Our target is a type II toxin-antitoxin system RelE/ParE family toxin from unclassified Candidatus Omnitrophota.

The target sequence, possibly one domain of the protein: MARHLVSTEKFRRAYRRLSASNQQLVEKALEQLGGYLKTGLAPVGLGITKLAPGVFEVRAGLDVRIVYVEEGPRCFLALLGDHDEVRRFLKRQ

The starting nanobody, numbered sequentially along its chain: QVQLQESGGGSVQPGGSLTLSCAASGYTRDILGYGWFRQAPGKENEGVAAIIVILEKPTYADSVKGRFTISRDNAKDTVYLRMNSLKPEDTAIYYCASRATYGSGGGDYDYWGQGTQVTVSS

The two are predicted to dock like this:
């Protein structure tokens, strides 16, 4: 059962505002997440936290988090932000 | 399964321009990135430009920065390499490649086109 990432403009805008080093961390996390979604096998160190039904978080760096939302085989990149931004995102859901 | 087909190669004089195209077909939704590579006679295959699809982020080899532009038409599953200010050292077979996922060999490209010749004659 293969799943795949779907990008959003909000996510890309947040990515572009990151430092070069944080951009690299996000790129690595997305590569690892894409592999996991396809195979179901997570590499060592890829931490995925379920935040709510169908809503998951991946920690790309110390204060860099990726939130994705599953809809069938599609996994939408809903948020790129820090811990506080993730908490605010969840309150609005 | 992904298939890639390059087009747009040819011969130009130094300073000239060419645009290469790479049409992707098959399971294109799984493509994470595209790359353009080149191989000149007697040299190793070298990365020229790449684009991360879901981030729309281009990257370039230092030797081509400011002269080459990678872009993608999302609606057509087509990637382009616009090459300006061409030099004789840009002469090579150019390959389009894609990567759909990372397994154990992160950064590796899974599917490759046939290649298209670019010749810059002095």
């Amino acid at each position: 059962m293969a799943r795949h990432l779907v990008s959003t403009e909000k996510f890309r805008r947040a990515y572009r505002r990151l430092s070069a080093s944080n951009q690299q961390l996000v790129e690595k996390a997305l590569e690892q997440l894409g592999g996991y979604l396809k195979t179901g096998l997570a590499p060592v160190g890829l931490g995925i936290t379920k935040l709510a039904p169908g809503v998951f978080e991946v920690r790309a760096g110390l204060d860099v988090r990726i939130v994705y939302v599953e809809e069938g085989p599609r996994c939408f990149l809903a948020l790129l932000g820090d811990h506080d931004e993730v908490r605010r995102f969840l309150k609005r859901q | 399964q992904v298939q890639l087909q390059e087009s747009g190669g040819g011969s130009v004089q130094p300073g000239g321009s060419l645009t290469l195209s790479c049409a992707a077909s098959g399971y294109t939704r799984d493509i994470l990135g595209y790359g353009w590579f080149r191989q000149a006679p007697g040299k190793e295959n070298e990365g020229v430009a790449a684009i991360i699809v879901i981030l729309e982020k281009p990257t370039y080899a230092d030797s081509v920065k400011g002269r080459f532009t990678i872009s993608r038409d999302n609606a057509k599953d087509t990637v382009y390499l616009r090459m300006n200010s061409l030099k004789p050292e840009d002469t090579a077979i150019y390959y389009c490649a894609s990567r759909a996922t990372y397994g154990s060999g992160g950064g590796d490209y899974d599917y490759w086109g046939q290649g298209t010749q670019v010749t810059v004659s002095s």

All structures and outcomes here come from computation, not from experiment.

We begin with four replacements: I to T at position 54, L to P at 55, T to I at 101 and Y to W at 102. The variant shows far poorer predicted binding. In the parent, CDR2 residue I54 rests on target L5, S7 and L77, and its neighbour L55 on target F11, Y15 and L30. The variant has no reliable pose, so we can only suspect that this largely hydrophobic contact is disturbed.

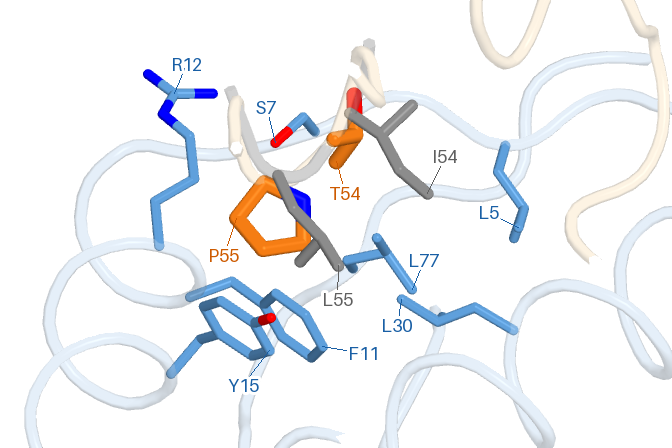
I54T and L55P are laid onto the parent's pose near target L5, F11 and Y15, with old side chains gray, new ones orange and target residues blue. Only one of the repeated predictions is pictured each time, with dashes for its possible hydrogen bonds; a bond that most other predictions lack is treated as absent in the text.

Next come I to A at position 52, A to Q at 100, T to S at 101 and Y to F at 102. The model says these weaken the interface. The parent's I52 lies against target E27, and alanine would offer less surface there, but the placement is uncertain and no single replacement can be blamed.

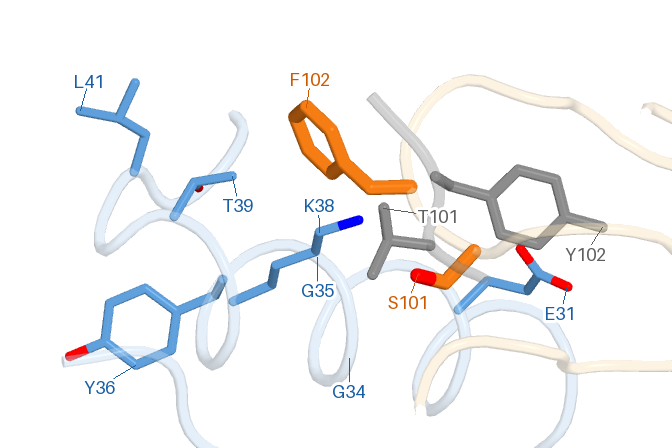
Y102F and T101S with target E31, G34, G35 and K38.

Now take Y to F at position 102 alone, in CDR3. Interaction with the target is predicted to be essentially unaffected. The tyrosine leans on target E31, while phenylalanine merely grazes target Q32 and G35. Apparently that contact contributes little, and we keep the parent.

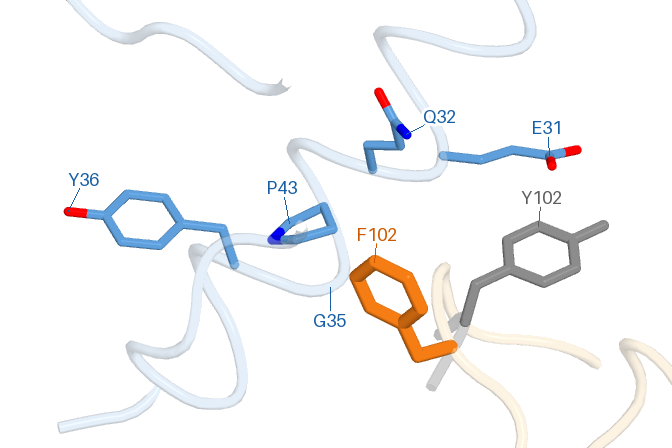
Y102F with target E31, Q32 and G35.

With I to A at position 54, the variant shows poorer predicted binding. Isoleucine packs against the target and hydrogen bonds through its backbone to target S7. Alanine could still make that bond, yet no dependable pose emerges, which suggests the side chain itself matters.

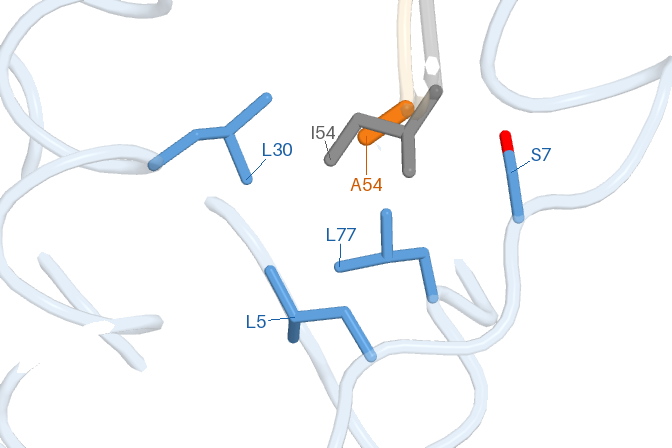
I54A with target L5, S7, L30 and L77.

We then pair I to Y at position 54 with L to I at 55. The model says this weakens the interface, and cannot place the binder with confidence. Both side chains remain largely hydrophobic, so the patch around target L5 and F11 may be selective about shape too.

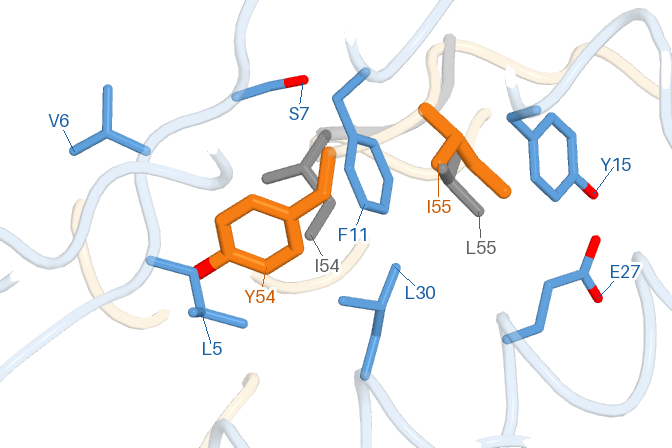
I54Y and L55I with target L5, S7, F11 and Y15.

The next step combines I to R at position 52, I to V at 54, R to G at 99 and Y to R at 102. Interaction is predicted to be strongly disfavoured. Glycine cannot make the salt bridge from binder R99 to target E31. The new arginines might have suited target E27 and E31, but no credible pose supports that.

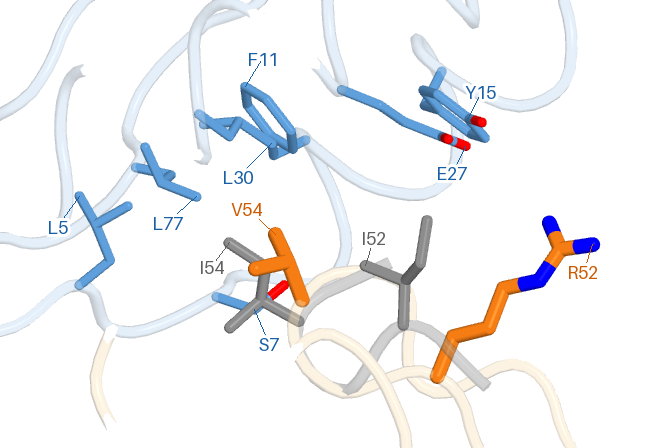
I54V and I52R with target L5, S7, E27 and L77.

Take R to N at position 99 with T to L at 101. This variant shows poorer predicted binding and no settled pose. The parent's T101 only brushes the target, so losing the charge opposite target E31 is a plausible cause, though it is not isolated.

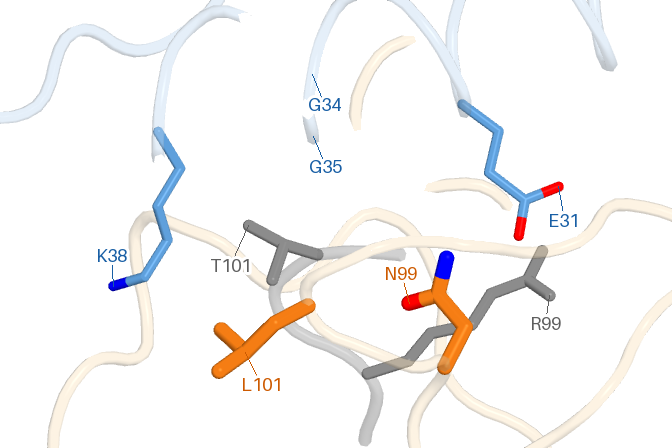
T101L and R99N with target E31, G34, G35 and K38.

In CDR1, we try L to F at position 32. The model says this strengthens the interface. Leucine makes no consistent contact, whereas phenylalanine reaches target L30 and E31, probably covering helix surface with its larger ring. Binder D30 also comes to rest against target K38. This variant becomes the parent.

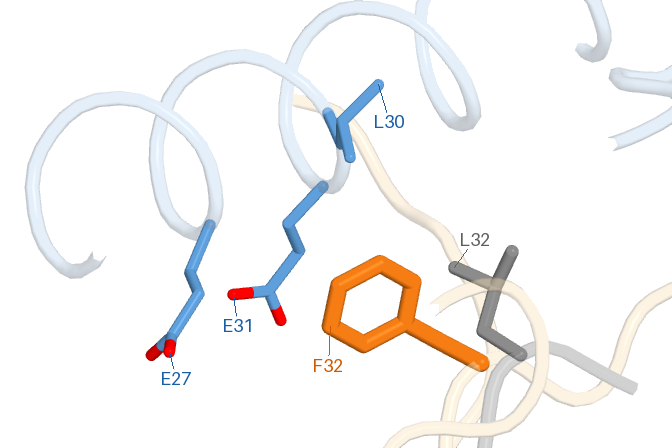
L32F with target E27, L30 and E31.

Under I to S at position 54, interaction is predicted to be disfavoured. In this parent, I54 packs against target L30. Serine keeps the backbone hydrogen bond to target S7 but loses the packing, so the bond alone seems insufficient.

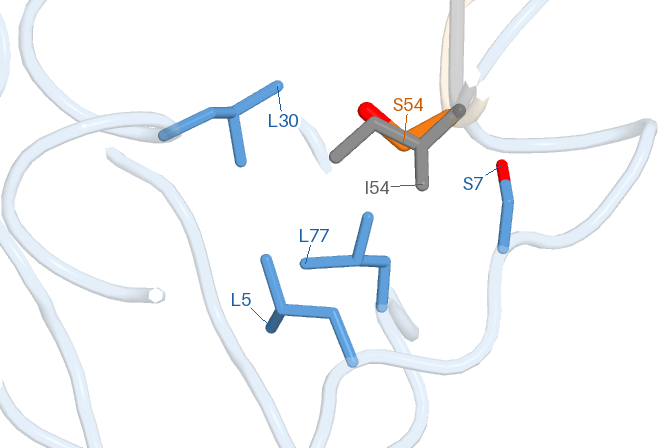
I54S with target L5, S7, L30 and L77.

At the same site, I to R at position 54 gives far poorer predicted binding. No trustworthy pose remains. A long, charged side chain is probably hard to accommodate among the target's leucines.

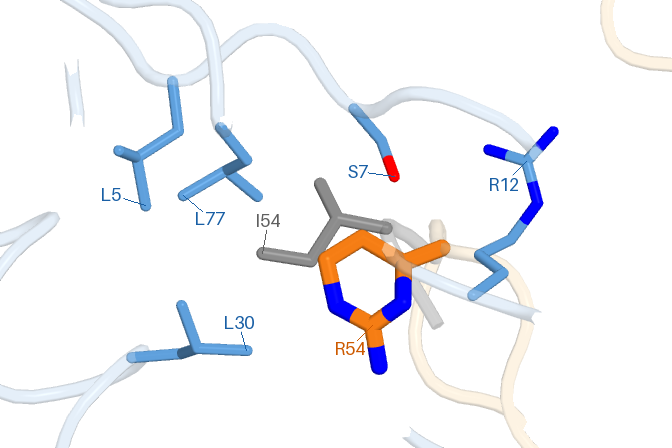
I54R laid onto the parent's pose near target L5, S7, L30 and L77.

Now we combine R to S at position 29, I to L at 54, L to E at 55 and T to L at 101. The model says these greatly weaken the interface. The parent's R29 touches target H4, and its L55 sits against target F11, Y15 and L30. Burying a glutamate there would be costly, but without a firm pose that remains an inference.

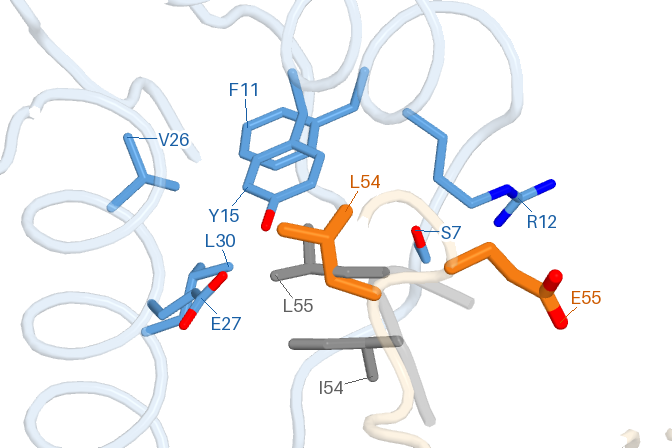
I54L and L55E laid onto the parent's pose near target S7, F11, Y15 and L30.

With I to Q at position 54 and K to R at 57, interaction is predicted to be strongly disfavoured. Binder K57 packs against and hydrogen bonds to target Y15, and forms a salt bridge with target E27. Arginine keeps the charge, making the polar glutamine the likelier culprit, although the uncertain pose cannot settle it.

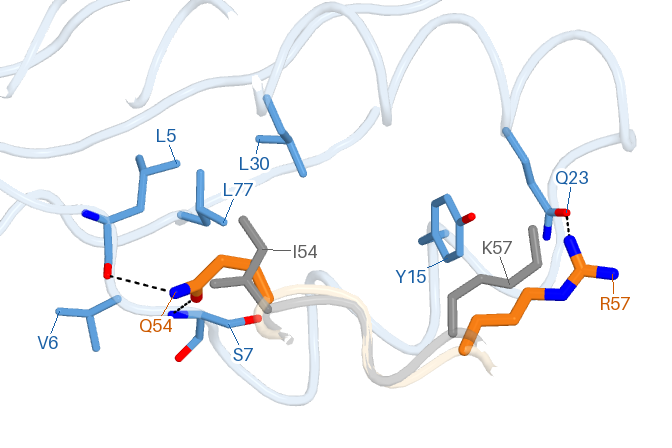
I54Q and K57R with target S7, Y15, Q23 and L30.

Next are I to T at position 54 and G to Y at 103. The variant shows far poorer predicted binding and cannot be placed reliably. Threonine brings a hydroxyl to a hydrophobic contact, while tyrosine adds bulk where glycine made no lasting contact. Either could be responsible.

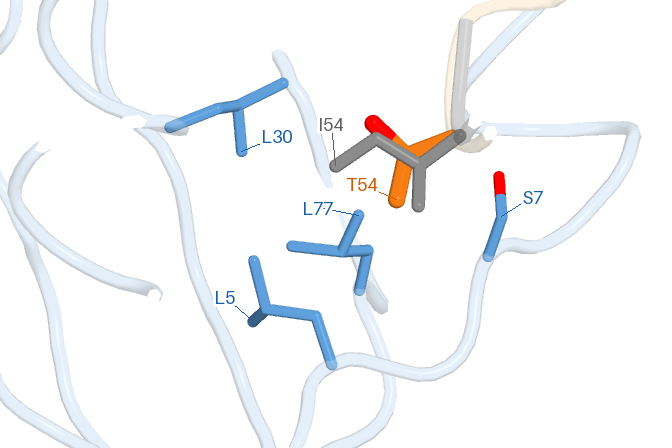
I54T with target L5, S7, L30 and L77.

Back in CDR1, take D to I at position 30 and F to Y at 32. The model says these weaken the interface. Isoleucine loses the aspartate's salt bridge and packing with target K38. Tyrosine still meets target E31 but no longer target L30. Both losses may contribute.

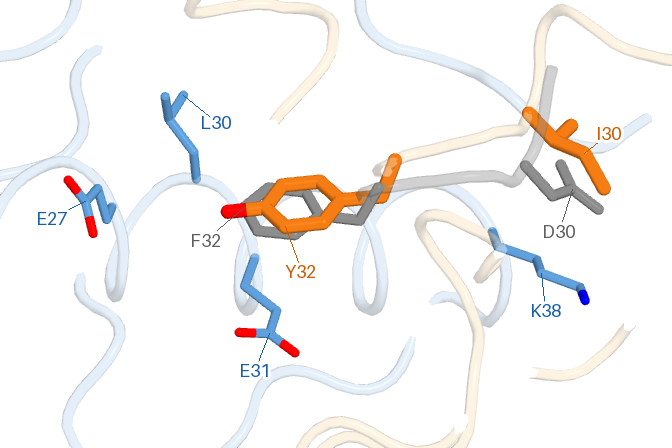
F32Y and D30I with target E27, L30, E31 and K38.

Under R to Y at position 29 and T to Y at 101, interaction is predicted to be strongly favoured. Binder position 29 touches target H4 both before and after. T101 packs only against target G34, but Y101 also reaches target L5, L30 and E31, and its backbone hydrogen bonds to target K38. Glycine leaves room on a helix face, which may suit a broad ring. Binder I54 gains target V6 as well. The contacts point to Y101, though neither replacement is tested alone, and both enter the parent.

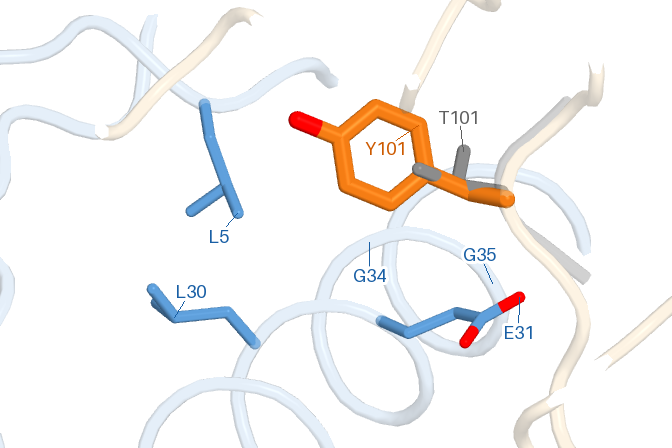
T101Y with target L5, L30, E31, G34 and G35.

We follow with Y to S at position 29, I to V at 54, G to L at 103 and S to G at 104. The variant shows roughly unchanged predicted binding. S29 nearly lets go of target H4, and V54 retains only target S7. Meanwhile L103 packs against target G35, Y36, L41 and P43 and makes a backbone hydrogen bond to target Q32. Gains and losses may cancel, and the parent stays.

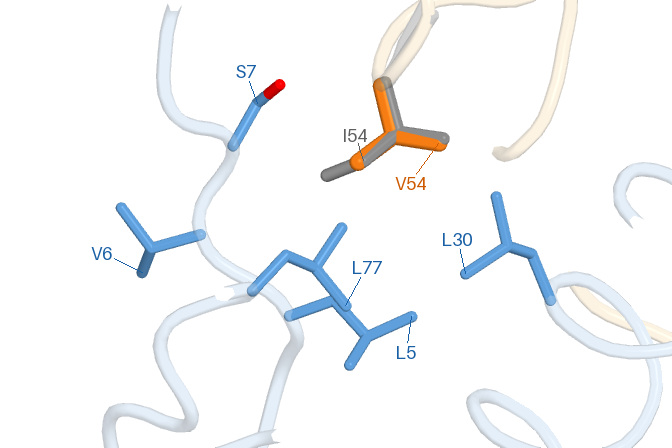
I54V with target L5, V6, S7 and L77.

Consider Y to S at position 102 alone. The model says this leaves the interface about as strong. The ring only skims target E31, Q32 and G35, while serine touches and hydrogen bonds to target K38. The ring looks dispensable, but with no clear gain we keep the parent.

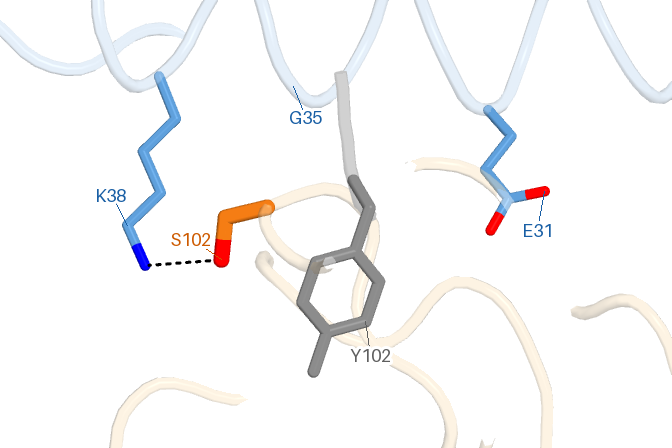
Y102S with target E31, G35 and K38.

Now combine G to K at position 33, I to V at 54, Y to S at 102 and G to V at 103. Interaction is predicted to be favoured. K33, like the glycine, makes no steady contact, and V54 again keeps only target S7. S102 forms a backbone-to-backbone hydrogen bond with target E31. V103 turns a glancing contact into packing on target G35 and P43, with a backbone hydrogen bond to target Q32. Binder Y29 also gains target M1. The closer fit of CDR3 may explain the result, but no replacement earns individual credit. All four join the parent.

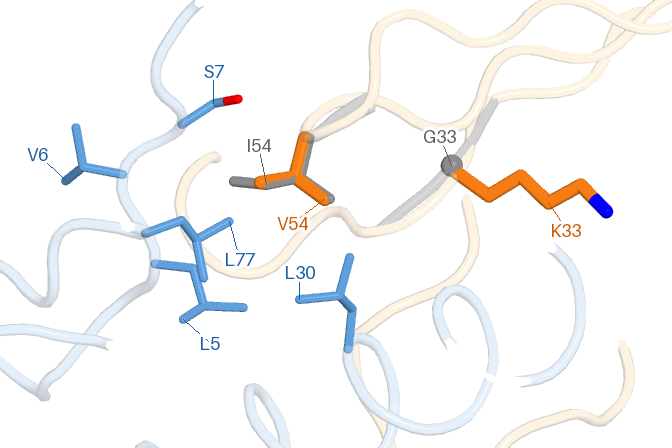
I54V and G33K with target L5, S7, L30 and L77.

Then we try D to N at position 30 and L to F at 55. The variant shows poorer predicted binding. Asparagine still touches target K38 but loses the salt bridge. Phenylalanine adds target V26 and E27 to the leucine's contacts, and binder V54 reaches target L30. However, binder F32 loses target L30, and binder Y101 loses its hydrogen bond to target K38. The added packing apparently does not compensate.

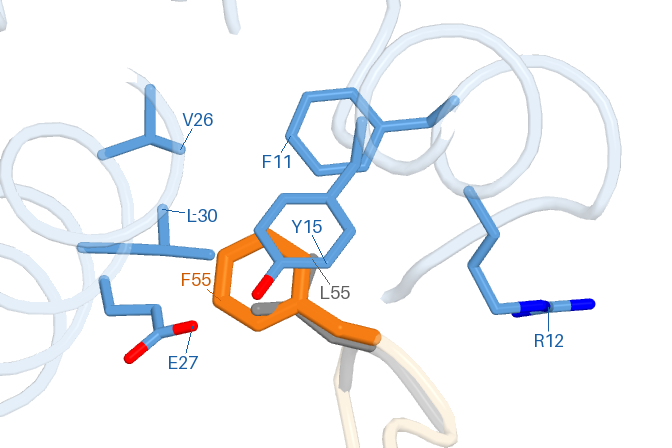
L55F with target F11, Y15, V26, E27 and L30.

The best design is therefore the parent of that step, carrying Y29, F32, K33, V54, Y101, S102 and V103. It has a confidently modelled interface and far better predicted binding than the start.

Its sequence: QVQLQESGGGSVQPGGSLTLSCAASGYTYDIFKYGWFRQAPGKENEGVAAIIVVLEKPTYADSVKGRFTISRDNAKDTVYLRMNSLKPEDTAIYYCASRAYSVSGGGDYDYWGQGTQVTVSS

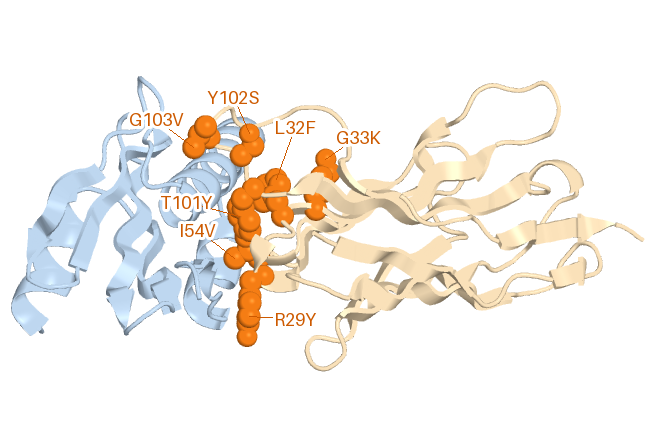
The final complex, with the target pale blue, the binder pale orange and side chains that differ from the start as orange spheres.

So what does this target want? The predictions favour hydrophobic cover around target L30, supplied by binder F32, L55 and Y101. At binder position 54 they favour isoleucine, or valine in some combinations, with a backbone hydrogen bond to target S7. In CDR3, a modest hydrophobic residue at 103 appears to suit target G35 and P43, while 102 accepts a ring or a serine.

Around that core, the favoured designs keep four salt bridges: binder D30 to target K38, binder E56 to target R12, binder K57 to target E27, and binder R99 to target E31. The predictions argue against tiny, polar or charged residues at 54. More tentatively, because those replacements come in groups, they discourage replacing L55 or removing the charges at binder positions 30 and 99.